# Binder edits at the surface of a DUF6378 domain

The target was a DUF6378 domain-containing protein.

Target sequence: MSTQDNSNVQDAGKLASEVGEVIANRNGTHGDPIENHDHIADLWNAYLGVRSGSNNGNSRVLRRPLRGDEVADMMILLKLSRKHVGGMDTDHYRDSIGYAAIASLYVPEGHDNAAEAQE

Starting minibinder: MSDYESLKALPKVTPEYFEGKDVSSVPDASDEEKNKIIDEIVERYKKEFGSEDLLAVRQILKIILFQ

Modelled complex:
Amino acid sequence: MSTQDNSNVQDAGKLASEVGEVIANRNGTHGDPIENHDHIADLWNAYLGVRSGSNNGNSRVLRRPLRGDEVADMMILLKLSRKHVGGMDTDHYRDSIGYAAIASLYVPEGHDNAAEAQE
Amino acid sequence: MSDYESLKALPKVTPEYFEGKDVSSVPDASDEEKNKIIDEIVERYKKEFGSEDLLAVRQILKIILFQ
Repeated sequence: MSTQDNSNVQDAGKLASEVGEVIANRNGTHGDPIENHDHIADLWNAYLGVRSGSNNGNSRVLRRPLRGDEVADMMILLKLSRKHVGGMDTDHYRDSIGYAAIASLYVPEGHDNAAEAQE
Repeated sequence: MSDYESLKALPKVTPEYFEGKDVSSVPDASDEEKNKIIDEIVERYKKEFGSEDLLAVRQILKIILFQ
């Protein structure tokens, strides 16, 4: 028997948990999310003429290289724009939760220190 | 949609705008010049791809140019 008085809270929590499980098990599907987003940032940086550790002179669009967390932020913006134009879709939110979680990996204290010897 | 497809959509207009230009002054450009660049890229994006992603494109360009 399901009860509707708590289902909205549980549904939101379940969606977030499902995203967390997908991220935790990504090795077979998408690889390491930090590496993947850093690689996307590297493509942007190469395309715009900015290279990490490069002294390639004065042909730069960016003051500094983009980071992988900024790529994740950009993907969230894409999902929100598509929701605005194309309407509500759970996948836009599922993807945005995933990108936010990935971006959080770049925060130096974004991991639970209680389970680790540091950090 | 895959993350790769989203990535491909974003770069298409930016390099086309900067093609053949000396971009060395862009990082140090004034806020007004950066906003002008953003407006021009947004208009090119709209002409080629429509309005679906315009809100995101504008904000993404702000992230890129106003580091």

Nothing was measured in a lab: every structure and outcome below is a computed prediction.

## Helices 1 and 3 and the binder's long loop

The first mutant was S6T/P27V/I63F. In the binder, S6 in helix 1 touched target M75, loop residue P27 lay against target V61 and R63, and I63 in helix 3 met target M74. Predicted affinity rose sharply, and this mutant became the baseline.

In a shifted pose, T6 touched target L78 and hydrogen-bonded to R82. V27 lay along target R60–R63, pairing backbones with R60, as proline's lack of an amide hydrogen may have prevented. F63 covered target E70, D73, M74 and L77. Broader coverage plausibly helped, though no edit could be credited alone.

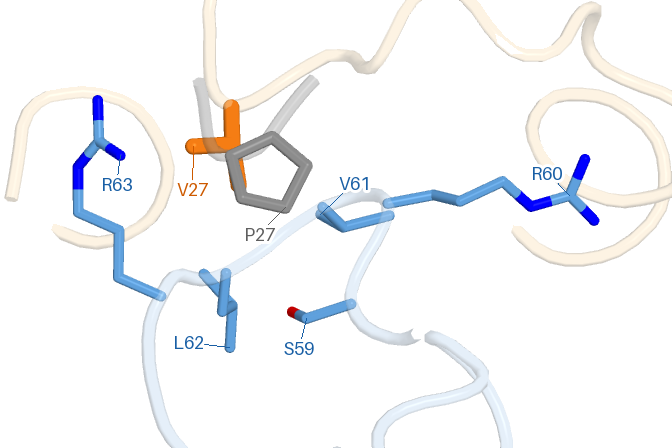
P27V beside target S59–R63, with the old side chain gray, the new one orange and target residues blue. The close-ups each come from a single predicted structure, whose polar contacts are dashed; some don't hold up in repeat predictions, and the text doesn't count them.

In Y4L/D28P/Q67M, the binder gave up Y4 against target I40 and M75, D28's salt bridge to target R63, and terminal Q67's hydrogen bond to the R63 backbone. The complex was predicted to bind far less tightly than the baseline. No reliable pose emerged, so the loss of an aromatic ring and polar links was only a possible cause.

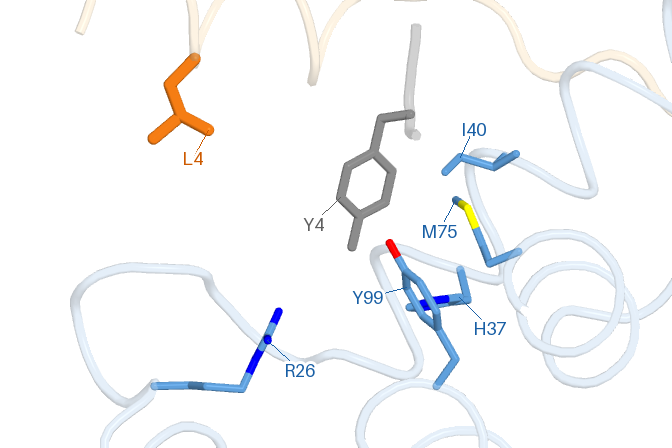
Y4L laid onto the earlier pose, near target H37, I40, M75 and Y99.

T6D/L7M/L55F altered T6, beside target L78 and R82; L7, against target M74 and M75; and L55 in helix 3, against target S81, H84 and V85. Its predicted binding was much inferior to the baseline's.

The pose moved. D6 formed salt bridges to target K79 and R82 but approached the like-charged D95, while binder D3 lost its bridge to R82. M7 touched target I40 and M75, and F55 kept only S81. The new bridges apparently could not offset these disruptions.

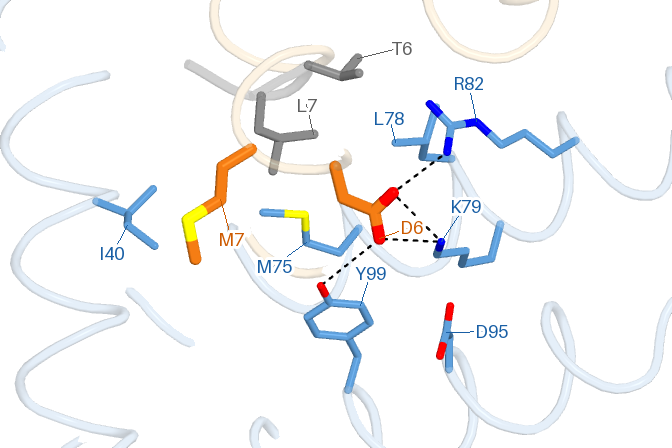
L7M and T6D with target I40, M75, L78, K79, R82, D95 and Y99.

L10F/I60V changed binder residues that both touched target W44, with I60 also reaching M74 and L77. The pair strongly disfavored predicted binding, and the complex could not be placed with confidence. Enlarging one side chain and shortening the other may have spoiled a close hydrophobic fit.

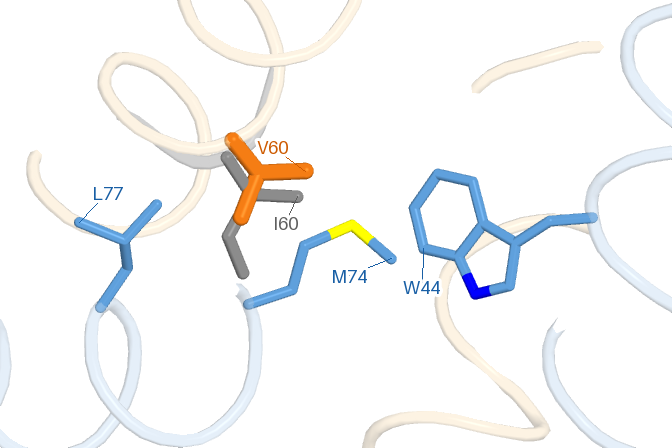
I60V with target W44, M74 and L77.

## Around the target's R60–R67 loop

D22L/F63Q replaced binder D22, a loop residue without a stable partner, and F63, which covered target E70, D73, M74 and L77. Predicted affinity fell steeply, with no dependable pose. Trading a broad ring for a polar amide was the likelier cause, although D22 might have supported the binder's own loop.

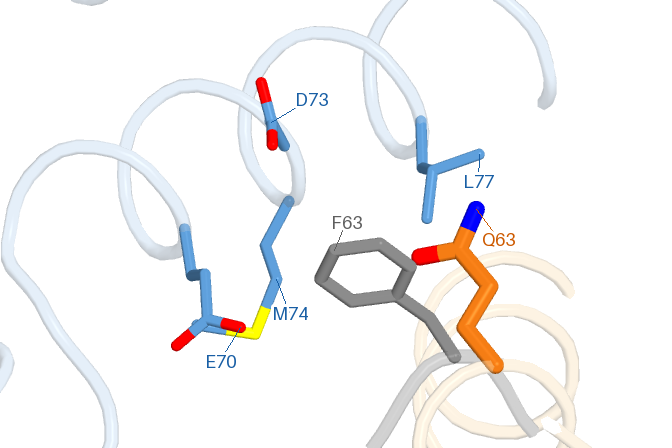
F63Q laid onto the earlier pose, near target E70, D73, M74 and L77.

In L7F/S25E/Q67R, the original L7 touched target M74 and M75, S25 grazed target R60, and Q67 met target L62 and the R63 backbone. This complex was modelled as binding far less tightly than the baseline. Its pose was uncertain, leaving crowding by the new ring at position 7 a conjecture.

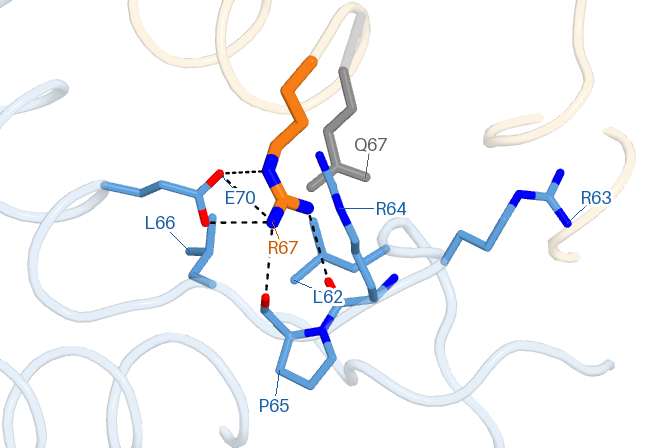
Q67R with target L62–L66 and E70.

D3L/V26L/L55M involved binder D3, which formed salt bridges to target K79 and R82 and a hydrogen bond to Y99. V26 paired backbones with target R60, and L55 touched target S81, H84 and V85. Predicted binding proved much inferior, and no trustworthy pose was found. Leucine could make none of D3's polar links, a plausible contributor.

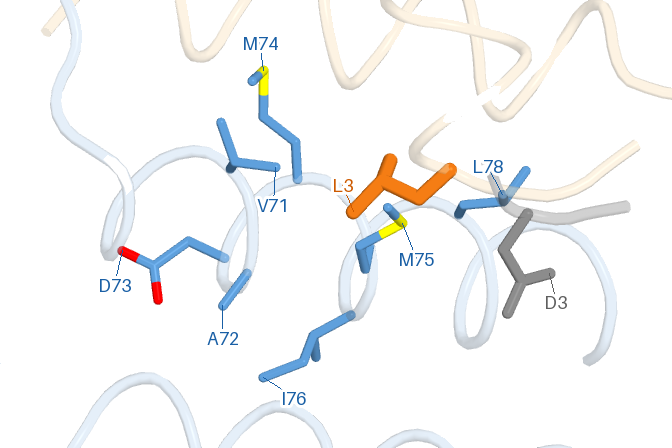
D3L laid onto the earlier pose, near target V71–I76 and L78.

T14M/Q67R changed binder T14 in helix 1, which only brushed target Y47 and L48, and Q67, beside target L62 and R63. The pair favored predicted binding and was carried into the new baseline.

M14 reached target W44 and L48, adding hydrophobic contact. Binder R67 hydrogen-bonded to the backbone of target R64 and P65, touched L66 and formed a salt bridge to E70, despite the nearby positive charges of target R64 and R67. Either edit could have helped. Q67R's presence here suggested that L7F or S25E had caused the earlier loss.

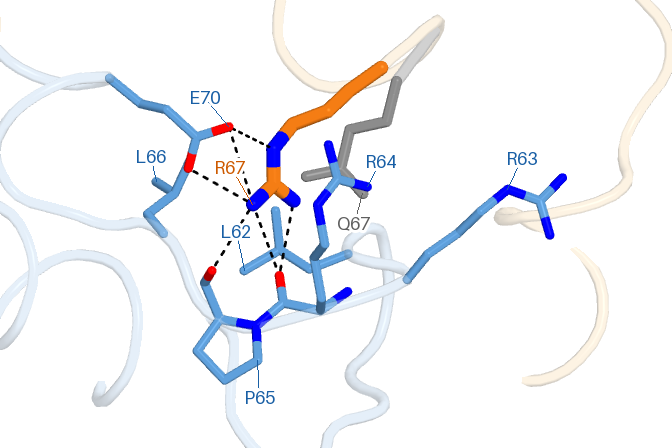
Q67R beside target L62, R63, R64, P65, L66 and E70.

V27E/D28W/F63Y altered binder V27, against target V61 and R63; D28, salt-bridged to R63; and F63, over target M74 and its neighbors. Predicted affinity went down.

E27 retained only a backbone hydrogen bond to target R60, while W28 spread along R60–R63 without the salt bridge. Y63 kept the ring's contacts and added a hydrogen bond to target D73. The rearranged binder loop therefore seemed the likelier liability.

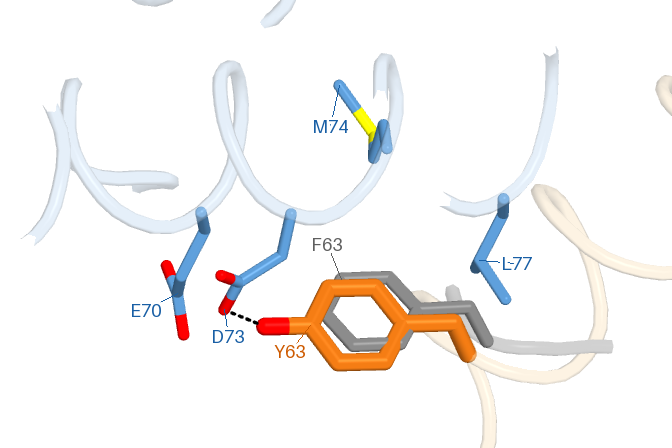
F63Y with target E70, D73, M74 and L77.

In F18D/L55M/R67V, the outgoing F18 rested on target R60 and V61, L55 on target S81 and V85, and binder R67 linked the target loop to E70. The complex was expected to bind far less tightly than the baseline.

The pose shifted: D18 had no lasting partner, M55 kept only target V85, and V67 merely skimmed target R63. Losing grip at both ends of the target loop probably contributed. An acid near R60 did not substitute for the ring.

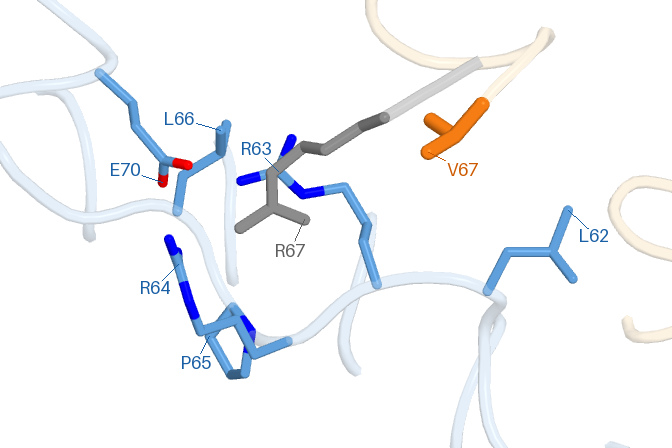
R67V with target L62–L66 and E70.

V27E/D53Q changed two binder loop residues: V27, against target V61 and R63, and D53, salt-bridged to target R82. Against the baseline, predicted binding was much inferior.

E27 touched target L62 and R63 but left V61, and neutral Q53 found no stable partner. The missing salt bridge was a likely cost. So was the loss of V27's contact with V61, seen in both V27E mutants.

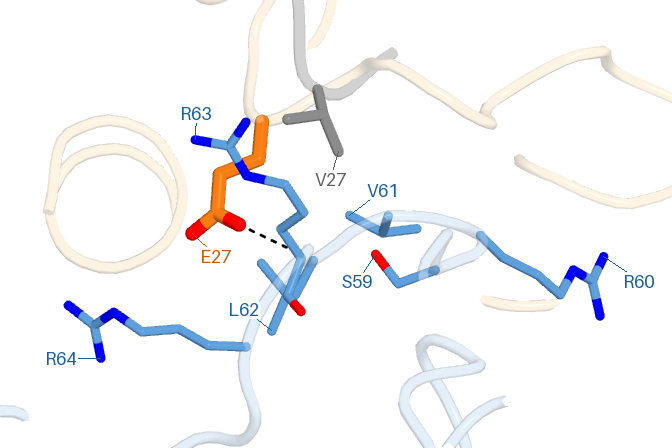
V27E with target S59–R64.

## Helix 1 and the target surface from H37 to Y99

T6M/K8W/L65F enlarged binder T6, on target L78; K8, on target I40; and L65 in helix 3, at the edge of target V61. Together the edits disfavored predicted binding.

M6 kept target L78, W8 added L43, and F65 settled against V61. However, binder L7 lost target M74, and binder I60 lost target W44. Bulk at the rim may have loosened the central fit.

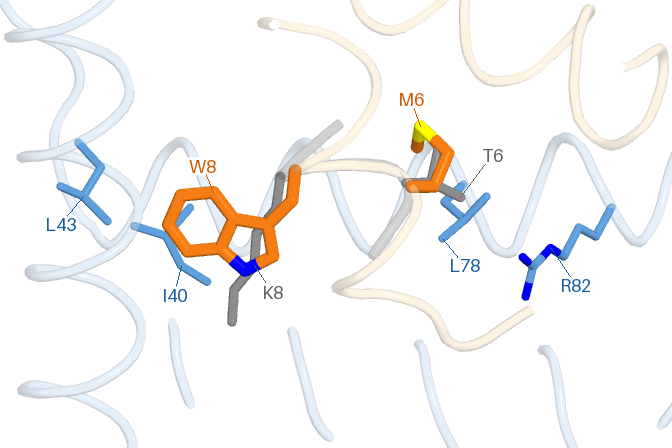
K8W and T6M with target I40, L43, L78 and R82.

Y4W/L7N/L65I involved binder Y4, which hydrogen-bonded to target H37 and touched I40, M75 and Y99. L7 nestled among target I40, W44, M74 and M75, while L65 grazed target V61. Predicted affinity dropped sharply.

W4 kept the same neighbors without the hydrogen bond, and I65 changed little. N7 hydrogen-bonded to target W44 but otherwise touched only M75. A small polar amide probably filled this hydrophobic site poorly.

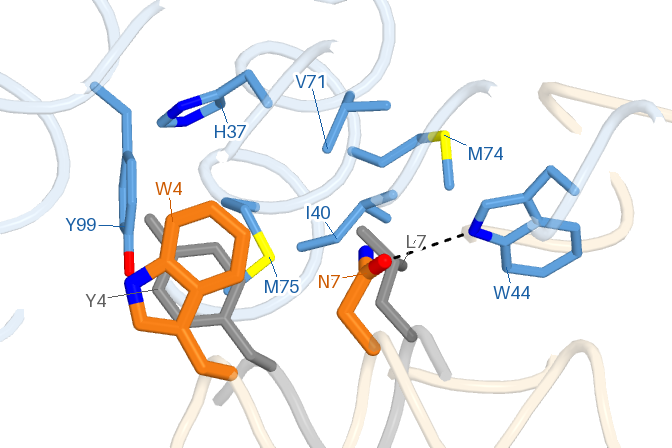
Y4W and L7N with target H37, I40, W44, V71, M74, M75 and Y99.

D3E/K8P/I60K replaced binder D3, linked to target K79, R82 and Y99; K8, against target I40; and I60, against target W44 and M74. The complex was predicted to bind far less tightly, and its arrangement was unresolved. Proline could have disrupted helix 1, and lysine would have put a charge among hydrophobic residues, so the conservative D3E could not be judged.

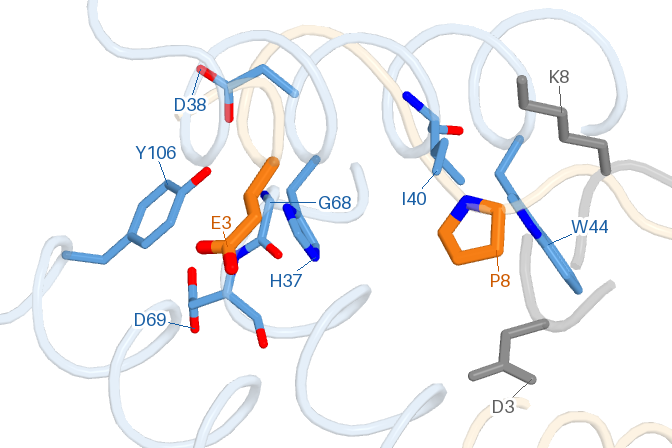
D3E and K8P laid onto the earlier pose, near target H37, D38, I40, W44, G68, D69 and Y106.

D3W/P11F put aromatic rings in place of binder D3, with its polar links to target K79, R82 and Y99, and P11, which sat against target W44 and Y47. Predicted binding was much inferior to the baseline's, with no credible pose. Lost charge pairing or crowding by either ring could have been responsible.

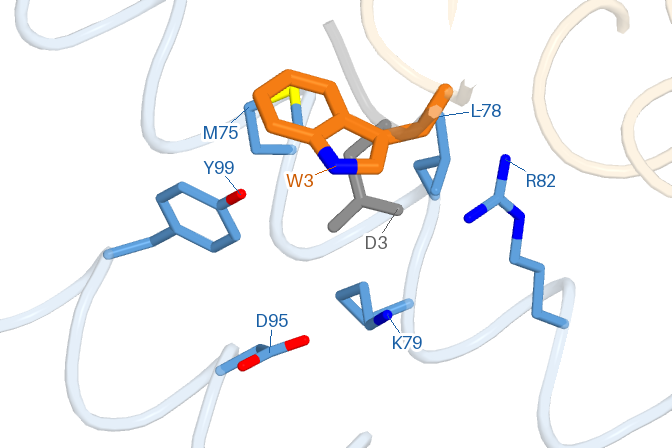
D3W laid onto the earlier pose, near target M75, L78, K79, R82, D95 and Y99.

In Y4E/F63L/R67Q, the binder exchanged Y4, between target H37 and Y99; F63, spanning target E70 to L77; and R67, salt-bridged to E70. The combination strongly disfavored predicted binding.

E4 touched only target I40, and L63 only M74. Q67 still hydrogen-bonded to the target loop's backbone but could not form the salt bridge. The reduced coverage suggested that ring size mattered, though the edits could not be separated.

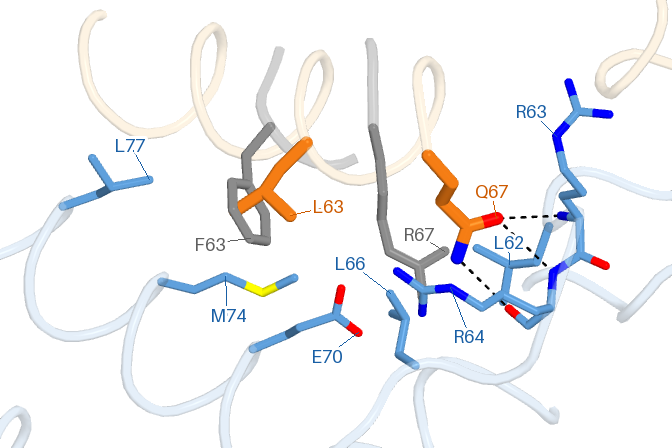
R67Q and F63L with target L62, R63, R64, L66, E70, M74 and L77.

D3A/L7Y changed binder D3, paired with target K79, R82 and Y99, and L7, among target I40, W44, M74 and M75. Predicted affinity decreased greatly.

A3 touched only target L78. Y7 added target V71 and hydrogen-bonded to W44, but binder Y4, K8 and I60 each lost an interaction. The missing carboxylate, a ring displacing its neighbors, or both could explain the result.

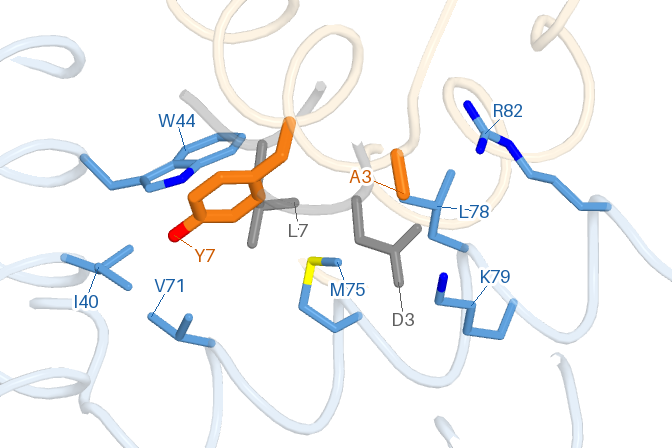
L7Y and D3A with target I40, W44, V71, M75, L78, K79 and R82.

S2L/E19I/V26I altered binder loop residues: S2, barely reaching target R82; E19, salt-bridged to target R60; and V26, against target V61. The complex was modelled as binding less tightly than the baseline.

L2 met target Y99, while neighboring binder D3 lost its links to K79 and Y99. I19 gave up the salt bridge, and I26 kept target V61 while pairing backbones with R60. The new contacts apparently did not repay the lost polar ones.

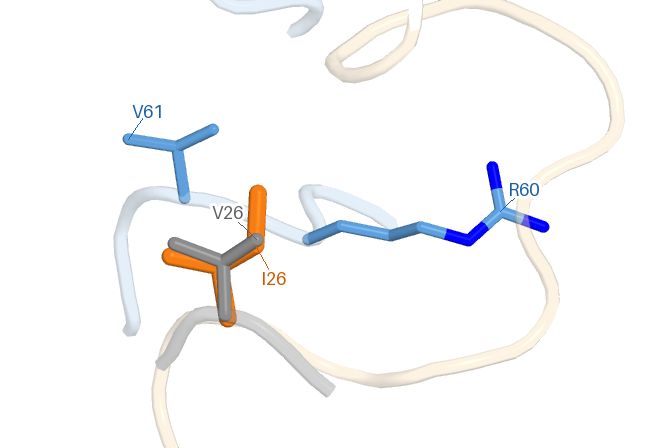
V26I with target R60 and V61.

## The interface as a whole

The best design carried S6T/T14M/P27V/I63F/Q67R. Its predicted binding was far better than the starting design's, and its interface was modelled with confidence.

Final sequence: MSDYETLKALPKVMPEYFEGKDVSSVVDASDEEKNKIIDEIVERYKKEFGSEDLLAVRQILKFILFR

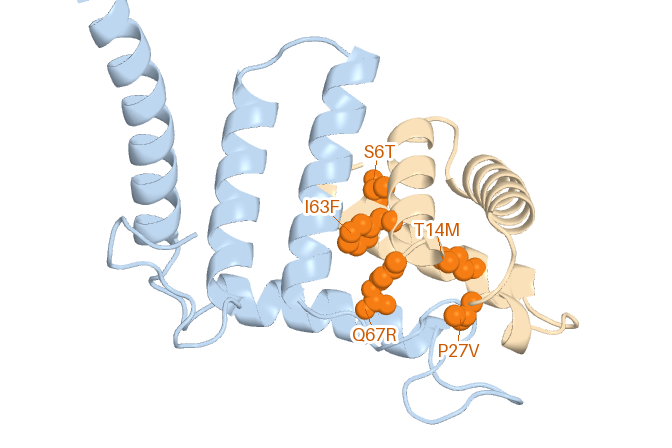
The final complex, with the target pale blue, the binder pale orange and side chains that differ from the start as orange spheres.

Because edits always came in groups, preferences at individual positions remain inferences. Over the target's hydrophobic center of I40, W44, Y47, L48, M74 and M75, the predictions favored fitted nonpolar side chains: binder L7, L10, P11, M14, I60 and I64. They favored aromatic rings at binder positions 4, 18 and 63, with T6 against target L78 and L55 against target S81 and V85.

Around this center, the predictions favored complementary charges: binder D3 for target K79 and R82, D53 for R82, E19 for R60, D28 for R63, and binder R67 for target E70. Beside target V61, they favored a small hydrophobic residue, binder V27.

They disfavored mutants that placed polar residues at binder positions 7 or 60, put rings at 7, 10 or 11, shrank the rings at 4, 18 or 63, or removed the peripheral salt bridges. Extra bulk and new contacts were no advantage when established contacts were lost alongside them.